# Fitting a nanobody to a helical face of translation machinery-associated protein 16

A helical surface is an awkward thing to grip. Its backbone hydrogen bonds are largely satisfied within the helices, leaving a binder to work mostly with side chains. On this face of translation machinery-associated protein 16 from Aulographales, those are a mixture of tyrosines, small aliphatic groups and charged residues. The problem was to cover the greasy parts without stranding polar groups away from water.

Target sequence, possibly a single domain of the protein: MPASTRVHKVQKQIHKKKGSKISALHANSRDSQRLQRASARDDKLSRQTVLKNKLNQPYIHRISYILSALPAEATILSIPQTQDVLATYLCRHDAELESEKTSRRPGRPASSREAQLKKIRDSEEKEYNSGFWIPDLGDADNVAKFRNWGGTWGGLSVLKFVRITTDGKRLDSSFPPGGKS

Starting nanobody: QVQLVESGGGLVQAGDSLRVSCAGSGFTFSGFFMGWFRQAPGKEREFVASILSPSLTYYADSVRGRFTISRDNAESMMYLQMNSLKPEDTAVYYCAARDPFDPELSGRGEFGYWGQGTQVTVSS

Co-folded model of the target and the binder:
Amino acid sequence: MPASTRVHKVQKQIHKKKGSKISALHANSRDSQRLQRASARDDKLSRQTVLKNKLNQPYIHRISYILSALPAEATILSIPQTQDVLATYLCRHDAELESEKTSRRPGRPASSREAQLKKIRDSEEKEYNSGFWIPDLGDADNVAKFRNWGGTWGGLSVLKFVRITTDGKRLDSSFPPGGKS
Amino acid sequence: QVQLVESGGGLVQAGDSLRVSCAGSGFTFSGFFMGWFRQAPGKEREFVASILSPSLTYYADSVRGRFTISRDNAESMMYLQMNSLKPEDTAVYYCAARDPFDPELSGRGEFGYWGQGTQVTVSS
Repeated sequence: MPASTRVHKVQKQIHKKKGSKISALHANSRDSQRLQRASARDDKLSRQTVLKNKLNQPYIHRISYILSALPAEATILSIPQTQDVLATYLCRHDAELESEKTSRRPGRPASSREAQLKKIRDSEEKEYNSGFWIPDLGDADNVAKFRNWGGTWGGLSVLKFVRITTDGKRLDSSFPPGGKS
Repeated sequence: QVQLVESGGGLVQAGDSLRVSCAGSGFTFSGFFMGWFRQAPGKEREFVASILSPSLTYYADSVRGRFTISRDNAESMMYLQMNSLKPEDTAVYYCAARDPFDPELSGRGEFGYWGQGTQVTVSS
């Protein structure tokens, strides 16, 4: 689900509410002040939600992919199986990258799209080398909880998290991501 | 549009081997989770096997050790090698595909695309 759809919905609701309040306002200074404070608080909460969703979107995207790739009959994934899921995820843009590179004349700078995809790929590879942050798929109770996740950031708080490296190390981690634990 | 076409079904005797195939088109084959299901007359469709990669394969208990799922992403093909076939393996075998980036993630591993099926009949 693209983040722009959620952000647009929130912004539309705020504008509708402000427009209605403005048209109803008149000389009553007390009522006008209360309405302005409520509207300002709503705007601040909307902006915080939008920023929070943007910062969390890459993690929600990867965790949604992992959930989708988890077969219904699996109780856990082994480290090699987890690495296979992560390798498949990291390579998700490779075909588009190759297409952008092939269609570009040699010696010319990368397109804006090519540069964006390369940055994502490099960033995720760097993270994977030191520990890619994901739910713990080696714990059956955690996998069962993970299957009940509804796709929200807050819903991840009940899960245990780990970092899995390219060489197969498992390191305990936390929610939210912020460091190795 | 996603299309899945099964082939290779037929009539065999108990103990024989048979390989069924699935050709995929209309999607990036390598990016999809692929699977085989089967349905015997009068029964519910049941899971047989699924594959994302060579190390991420899953089998129903009834076929484990006898069936092998595989895929050839370059040819957009998935296969099910069925060895030591039994009469209870008689069913229509369906190819299935799942987009792991489907926005309606349920955590149930449900497949959204299906082929028409190929009949496998195992006589005693």

Every structure and outcome here was computed, so each statement about binding is a prediction rather than a measurement. Residues are numbered sequentially along each chain, without an antibody numbering scheme.

At the start, the nanobody's CDR3 lay against target H61, S64, Y65, S68, Y89 and R92, while CDR2 reached target Q81, D84 and the loop around P71. A script chose the changes, applying each set to the template, meaning the best design so far. All changes were in the nanobody.

## P100L

P100, in CDR3, rested against target Y65 and S68, and its backbone hydrogen-bonded to S68. Under P100L, the interface was predicted to become stronger, and this variant became the template.

Leucine retained the packing and added target A69, although the hydrogen bond to S68 disappeared, as did one from nanobody S50 to target E73. Its longer reach probably covered more of this small nonpolar patch.

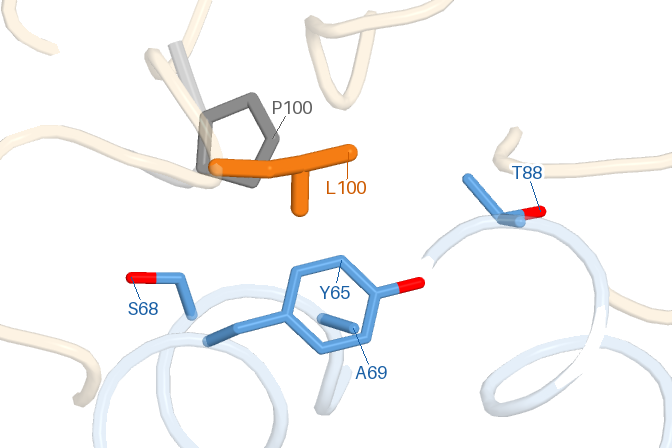
P100L beside target Y65, S68, A69 and T88, with the old side chain in gray, the new one in orange and target residues in blue. Throughout, dashed lines are the polar contacts of just the one model drawn; the discussion ignores those that don't recur across predictions.

## L100M

The new leucine, lying against target Y65, S68 and A69, was next exchanged for methionine. With L100M applied, predicted binding was sharply reduced, and leucine stayed.

Methionine touched the same residues, but nanobody R98 lost a hydrogen bond to the backbone of target L70, and nanobody F101 lost contact with target Y89. A flexible, unbranched chain may have supported the surrounding loop less well.

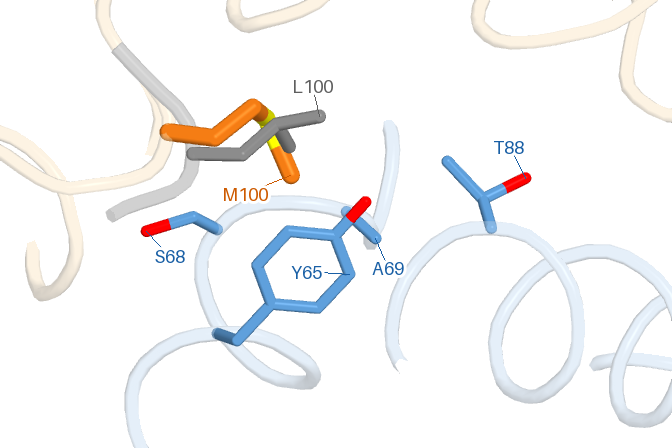
L100M with target Y65, S68, A69 and T88.

## L56I

L56, in CDR2, leaned on target Q81. Carrying L56I, the nanobody was expected to bind about as well as the template, which was retained.

Isoleucine touched target P71 as well as Q81. The two isomers apparently offered similar nonpolar surface, and the extra contact brought no clear benefit.

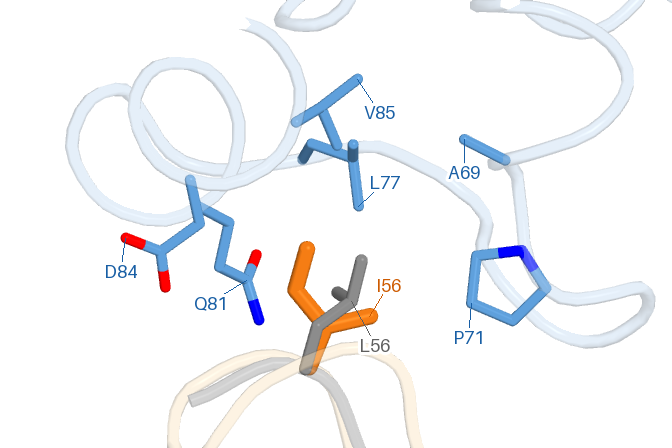
L56I among target A69, P71, L77, Q81, D84 and V85.

## S53E/S55H

Both CDR2 serines hydrogen-bonded to target D84, and the backbone of S55 also bonded to target Q81. Under S53E/S55H, the modelled interface became far weaker, and the pair was discarded.

The variant could not be placed reliably on the target. Glutamate would bring a negative charge toward D84 and histidine would add bulk, but their effects could not be separated.

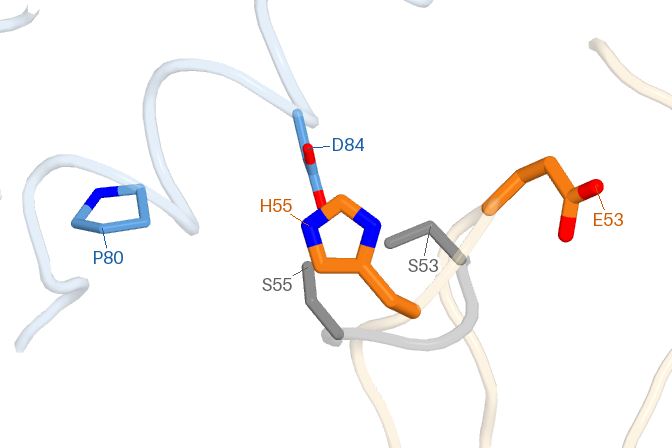
S53E/S55H near target P80 and D84, with the variant laid onto the earlier design's pose.

## P103F

P103, in CDR3, had no consistent contact with the target. With P103F applied, predicted binding was enhanced, giving a new template.

Phenylalanine settled against target H61, S64 and Y65. The nanobody also shifted, and its R108 gained a hydrogen bond to the backbone of target W149. The broad ring probably covered helix surface that proline had left unused.

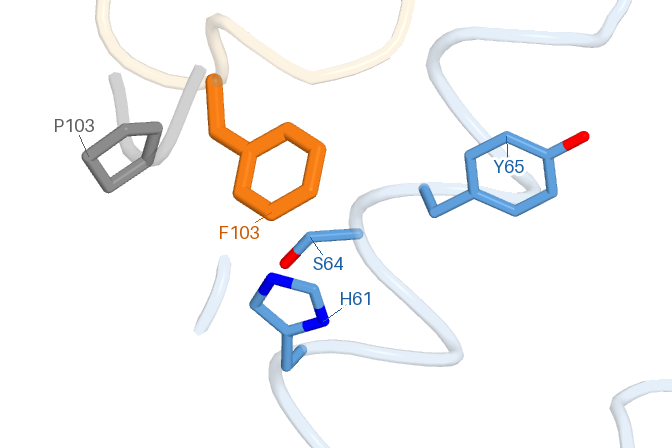
P103F with target H61, S64 and Y65.

## D99E

D99, in CDR3, only grazed target S68. Carrying D99E, the nanobody was predicted to be a much weaker binder than the template, so aspartate remained.

Glutamate found no lasting target contact, the pose moved, and the bond from nanobody R108 to target W149 was lost. Since the charge was unchanged, aspartate's shorter length may have mattered for shaping CDR3, though the contacts alone do not establish this.

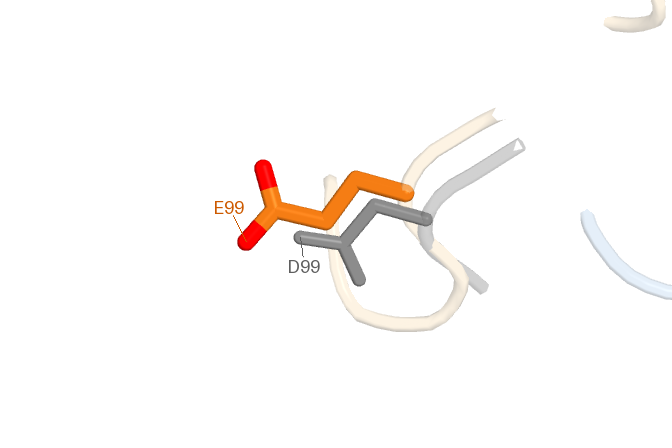
D99E, with no target residue close enough to be drawn.

## F103H

F103 covered target H61, S64 and Y65 from CDR3. Under F103H, the computed interface became weaker, and phenylalanine was kept.

Histidine merely brushed target H61. Its smaller, more polar ring seemed unable to fill the same space, which fitted the earlier gain over proline.

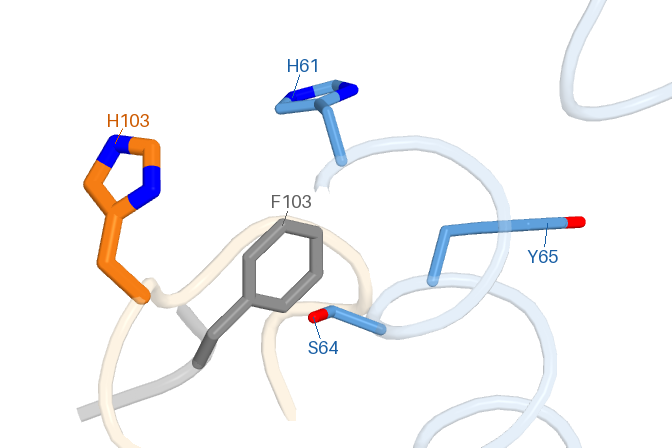
F103H with target H61, S64 and Y65.

## G31N/Y58L/E104G/G112A

Y58, beside the CDR2 tip, lay against target P71, E73 and A74. G31 in CDR1, and E104 and G112 in CDR3, had no persistent target contacts. With G31N/Y58L/E104G/G112A applied, binding was predicted to be enhanced, and all four changes entered the template.

N31 hydrogen-bonded to the backbone of target R92, L58 touched only target E73, and G104 and A112 remained out of contact. As the pose shifted, nanobody R98 gained a hydrogen bond to target S68, F101 met target H61, and F103 reached target S68, while framework F47 left target E73. Closer seating on the helix may explain the gain, but no single change could be credited.

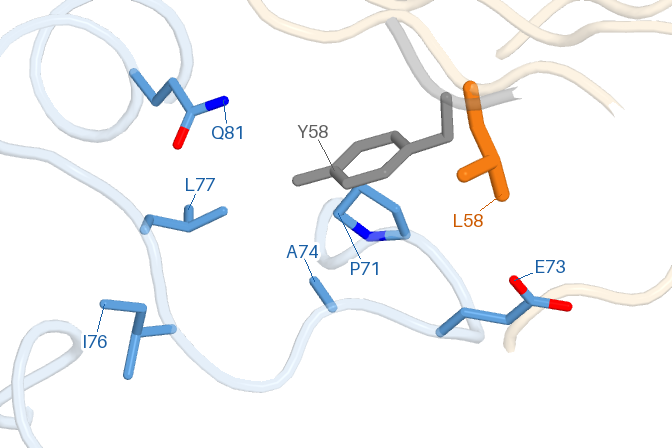
Y58L with target P71, E73, A74, I76, L77 and Q81.

## F101V

F101, in CDR3, nestled among target H61, Y65, Y89 and R92. Carrying F101V, the nanobody was expected to bind far more weakly than the template, and the change was dropped.

Valine still touched target Y65 and made a backbone hydrogen bond to H61, but no longer reached Y89 or R92. Nanobody R98 and L100 also lost hydrogen bonds to target S68, although L100 gained packing there. Valine was probably too small to bridge the helices as the ring had.

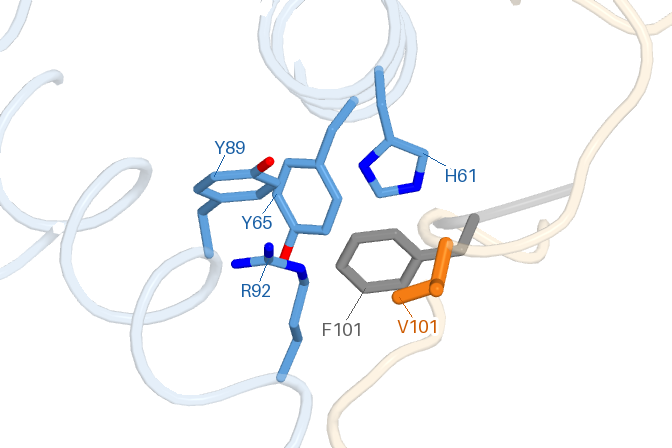
F101V among target H61, Y65, Y89 and R92.

## S30E/D99V

S30, in CDR1, skimmed target T88, while D99 in CDR3 lightly touched target S68. Under S30E/D99V, the predicted interface became much weaker, leaving the template unchanged.

No dependable binding arrangement emerged. The earlier D99E result made losing the aspartate a plausible cause, but the added glutamate could also have contributed.

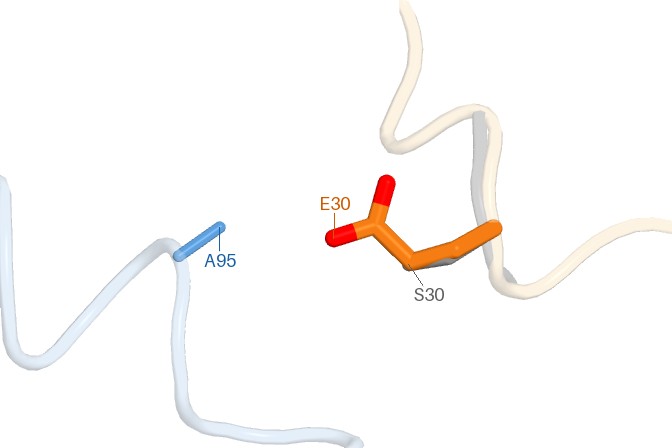
S30E near target A95, with the variant laid onto the earlier design's pose.

## S30E/L52P/L56H/R108Y

S30 sat at the edge of target T88. In CDR2, L52 touched target V85, and L56 touched target P71 and Q81. R108 in CDR3 lay against target L67 and bonded to the backbone of target W149. With S30E/L52P/L56H/R108Y applied, modelled binding was greatly reduced, and none of the changes was kept.

The complex was too uncertain for contacts to be assigned. Proline could have distorted CDR2, and tyrosine could have disrupted the arginine's hydrogen bond, but the cause remained unresolved.

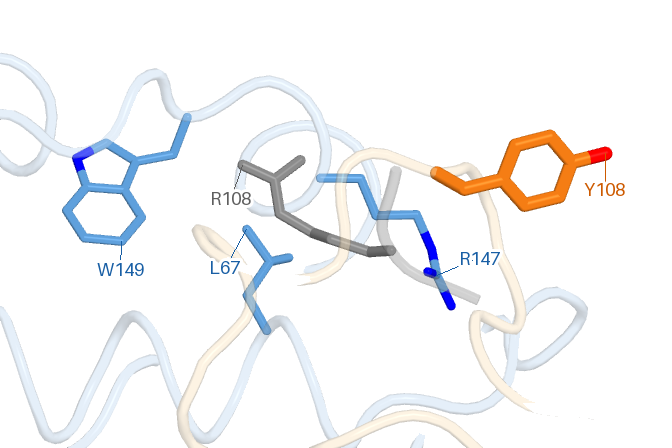
R108Y near target L67, R147 and W149, with the variant laid onto the earlier design's pose.

## F33I/S106G

F33, in CDR1, made only glancing contact with target P71, and S106 in CDR3 had no regular partner on the target. Carrying F33I/S106G, the nanobody was predicted to be a stronger binder, and it became the template.

I33 brushed target S68 and G106 brushed target L67. Nanobody L52 gained contact with target A69, while R108 left target L67 and hydrogen-bonded to the backbone of target L70. The smaller residues may have let their neighbors settle better, though neither was tested alone.

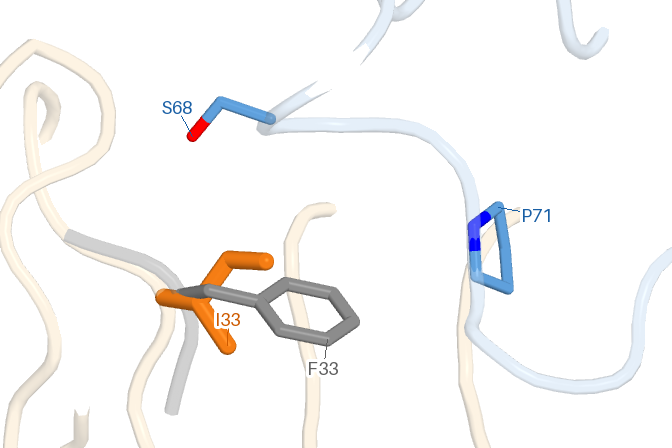
F33I with target S68 and P71.

## L56W

L56 lay between target P71 and Q81. Under L56W, the interface was predicted to become weaker, so leucine stayed in CDR2.

Tryptophan kept both contacts and added target L70 and L77, while nanobody L58 lost target E73. The wider coverage did not explain the decline. Given that isoleucine had been tolerated, the large ring may have crowded this spot.

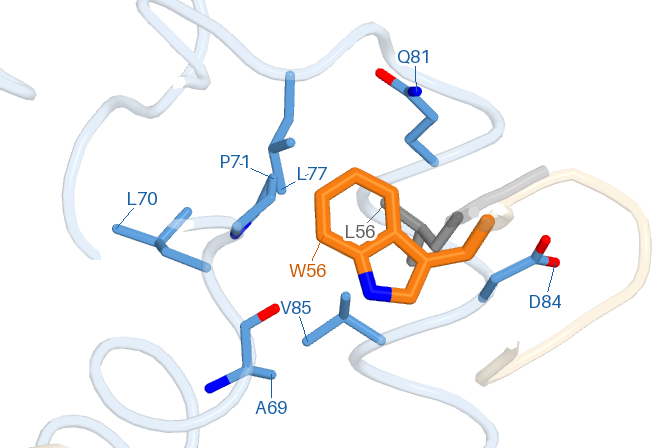
L56W among target A69, L70, P71, L77, Q81, D84 and V85.

## S30R

S30, in CDR1, was still only just in reach of target T88. With S30R applied, predicted binding was maintained, and the template stood.

Arginine touched target C91 and formed a salt bridge with target D94, while nanobody L58 again lost target E73. An exposed salt bridge often barely repays the cost of displacing water and ordering a long side chain, which may have been the case here.

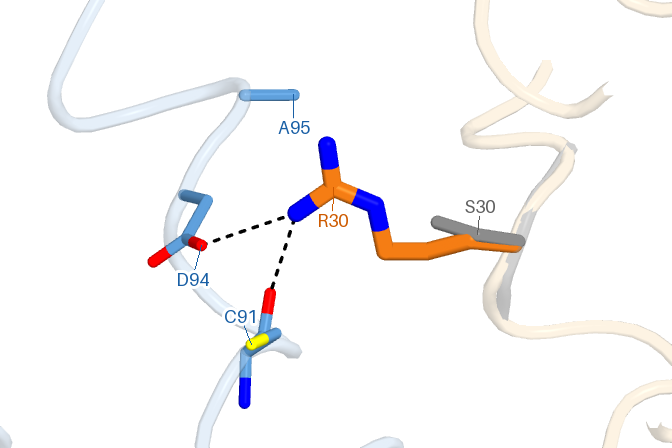
S30R with target C91, D94 and A95.

## T28A/S53Y/S55G/G107S

T28 in CDR1 grazed target A95, and G107 in CDR3 skimmed target S64, L67 and S68. In CDR2, S53 and S55 hydrogen-bonded to target D84, with the S55 backbone also holding target Q81. Carrying T28A/S53Y/S55G/G107S, the nanobody was expected to be a far weaker binder, and the set was rejected.

The model gave no trustworthy placement. As with S53E/S55H, both serine partners of D84 had been replaced, a plausible shared cause, although the other changes could not be excluded.

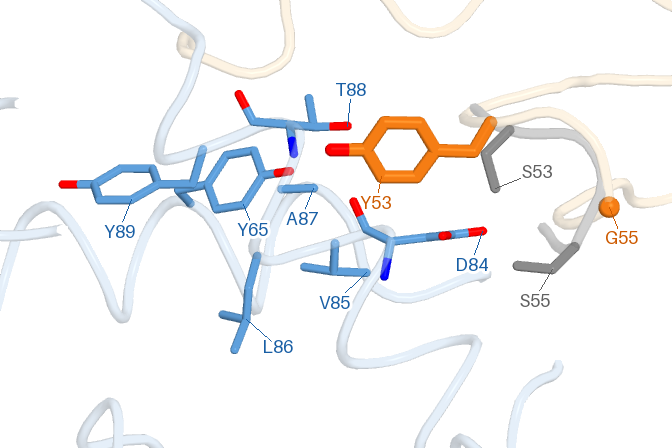
S53Y/S55G near target Y65, D84, V85, T88 and Y89, with the variant laid onto the earlier design's pose.

## S55R

S55 held target D84 through its hydroxyl and target Q81 through its backbone. Under S55R, the computed interface became neither stronger nor weaker, and serine was retained.

Arginine preserved the backbone bond, lay against target P80 and D84, and formed a salt bridge with D84. It apparently traded one adequate polar interaction for another, with nanobody S53 still present.

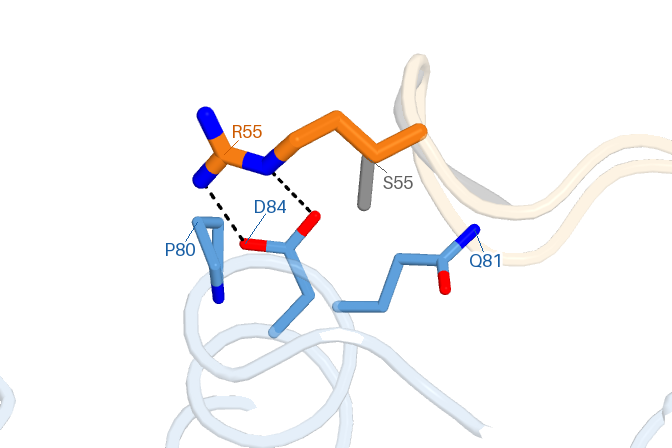
S55R with target P80, Q81 and D84.

## The resulting design

The best design overall was the F33I/S106G variant, carrying G31N/F33I/Y58L/P100L/P103F/E104G/S106G/G112A relative to the start. Its interface was modelled with confidence, and its predicted binding was far better than the starting nanobody's.

Final sequence: QVQLVESGGGLVQAGDSLRVSCAGSGFTFSNFIMGWFRQAPGKEREFVASILSPSLTLYADSVRGRFTISRDNAESMMYLQMNSLKPEDTAVYYCAARDLFDFGLGGRGEFAYWGQGTQVTVSS

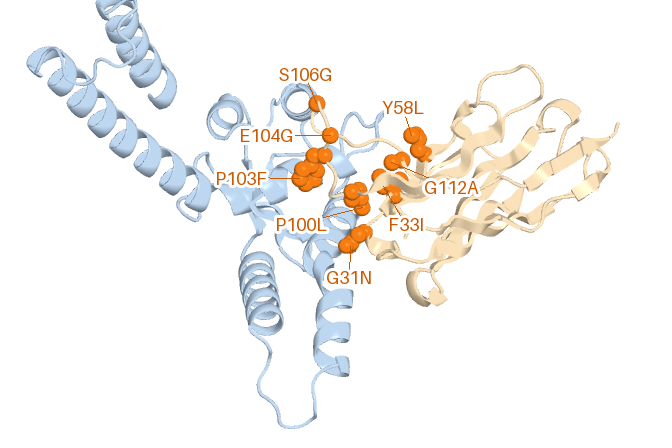
The whole final complex, with the target in pale blue, the nanobody in pale orange and side chains that differ from the start as orange spheres.

## What this target wants from a binder

The predictions favored a nonpolar CDR3 cluster around target Y65: leucine at nanobody position 100 reaching target A69, phenylalanine at 101 bridging to target Y89 and R92, and phenylalanine at 103 covering target H61 and S64. They also favored aspartate at 99, despite its scant contact.

Polar contacts surrounded that cluster. Nanobody R98 bonded to target S68, while N31 and R108 bonded to the backbone at target R92 and L70, respectively, although R108 also sat near the like charge of target R147. These positions were never changed alone. In CDR2, the predictions supported keeping hydrogen-bond donors facing target D84, with serine at 53 and serine or arginine at 55, alongside a medium aliphatic residue at 56.

The models argued against glutamate at 99, methionine at 100, valine at 101, histidine at 103 and tryptophan at 56, and both variants that replaced S53 and S55 together fared badly. Extra contacts or a new salt bridge were not enough in themselves to improve predicted binding.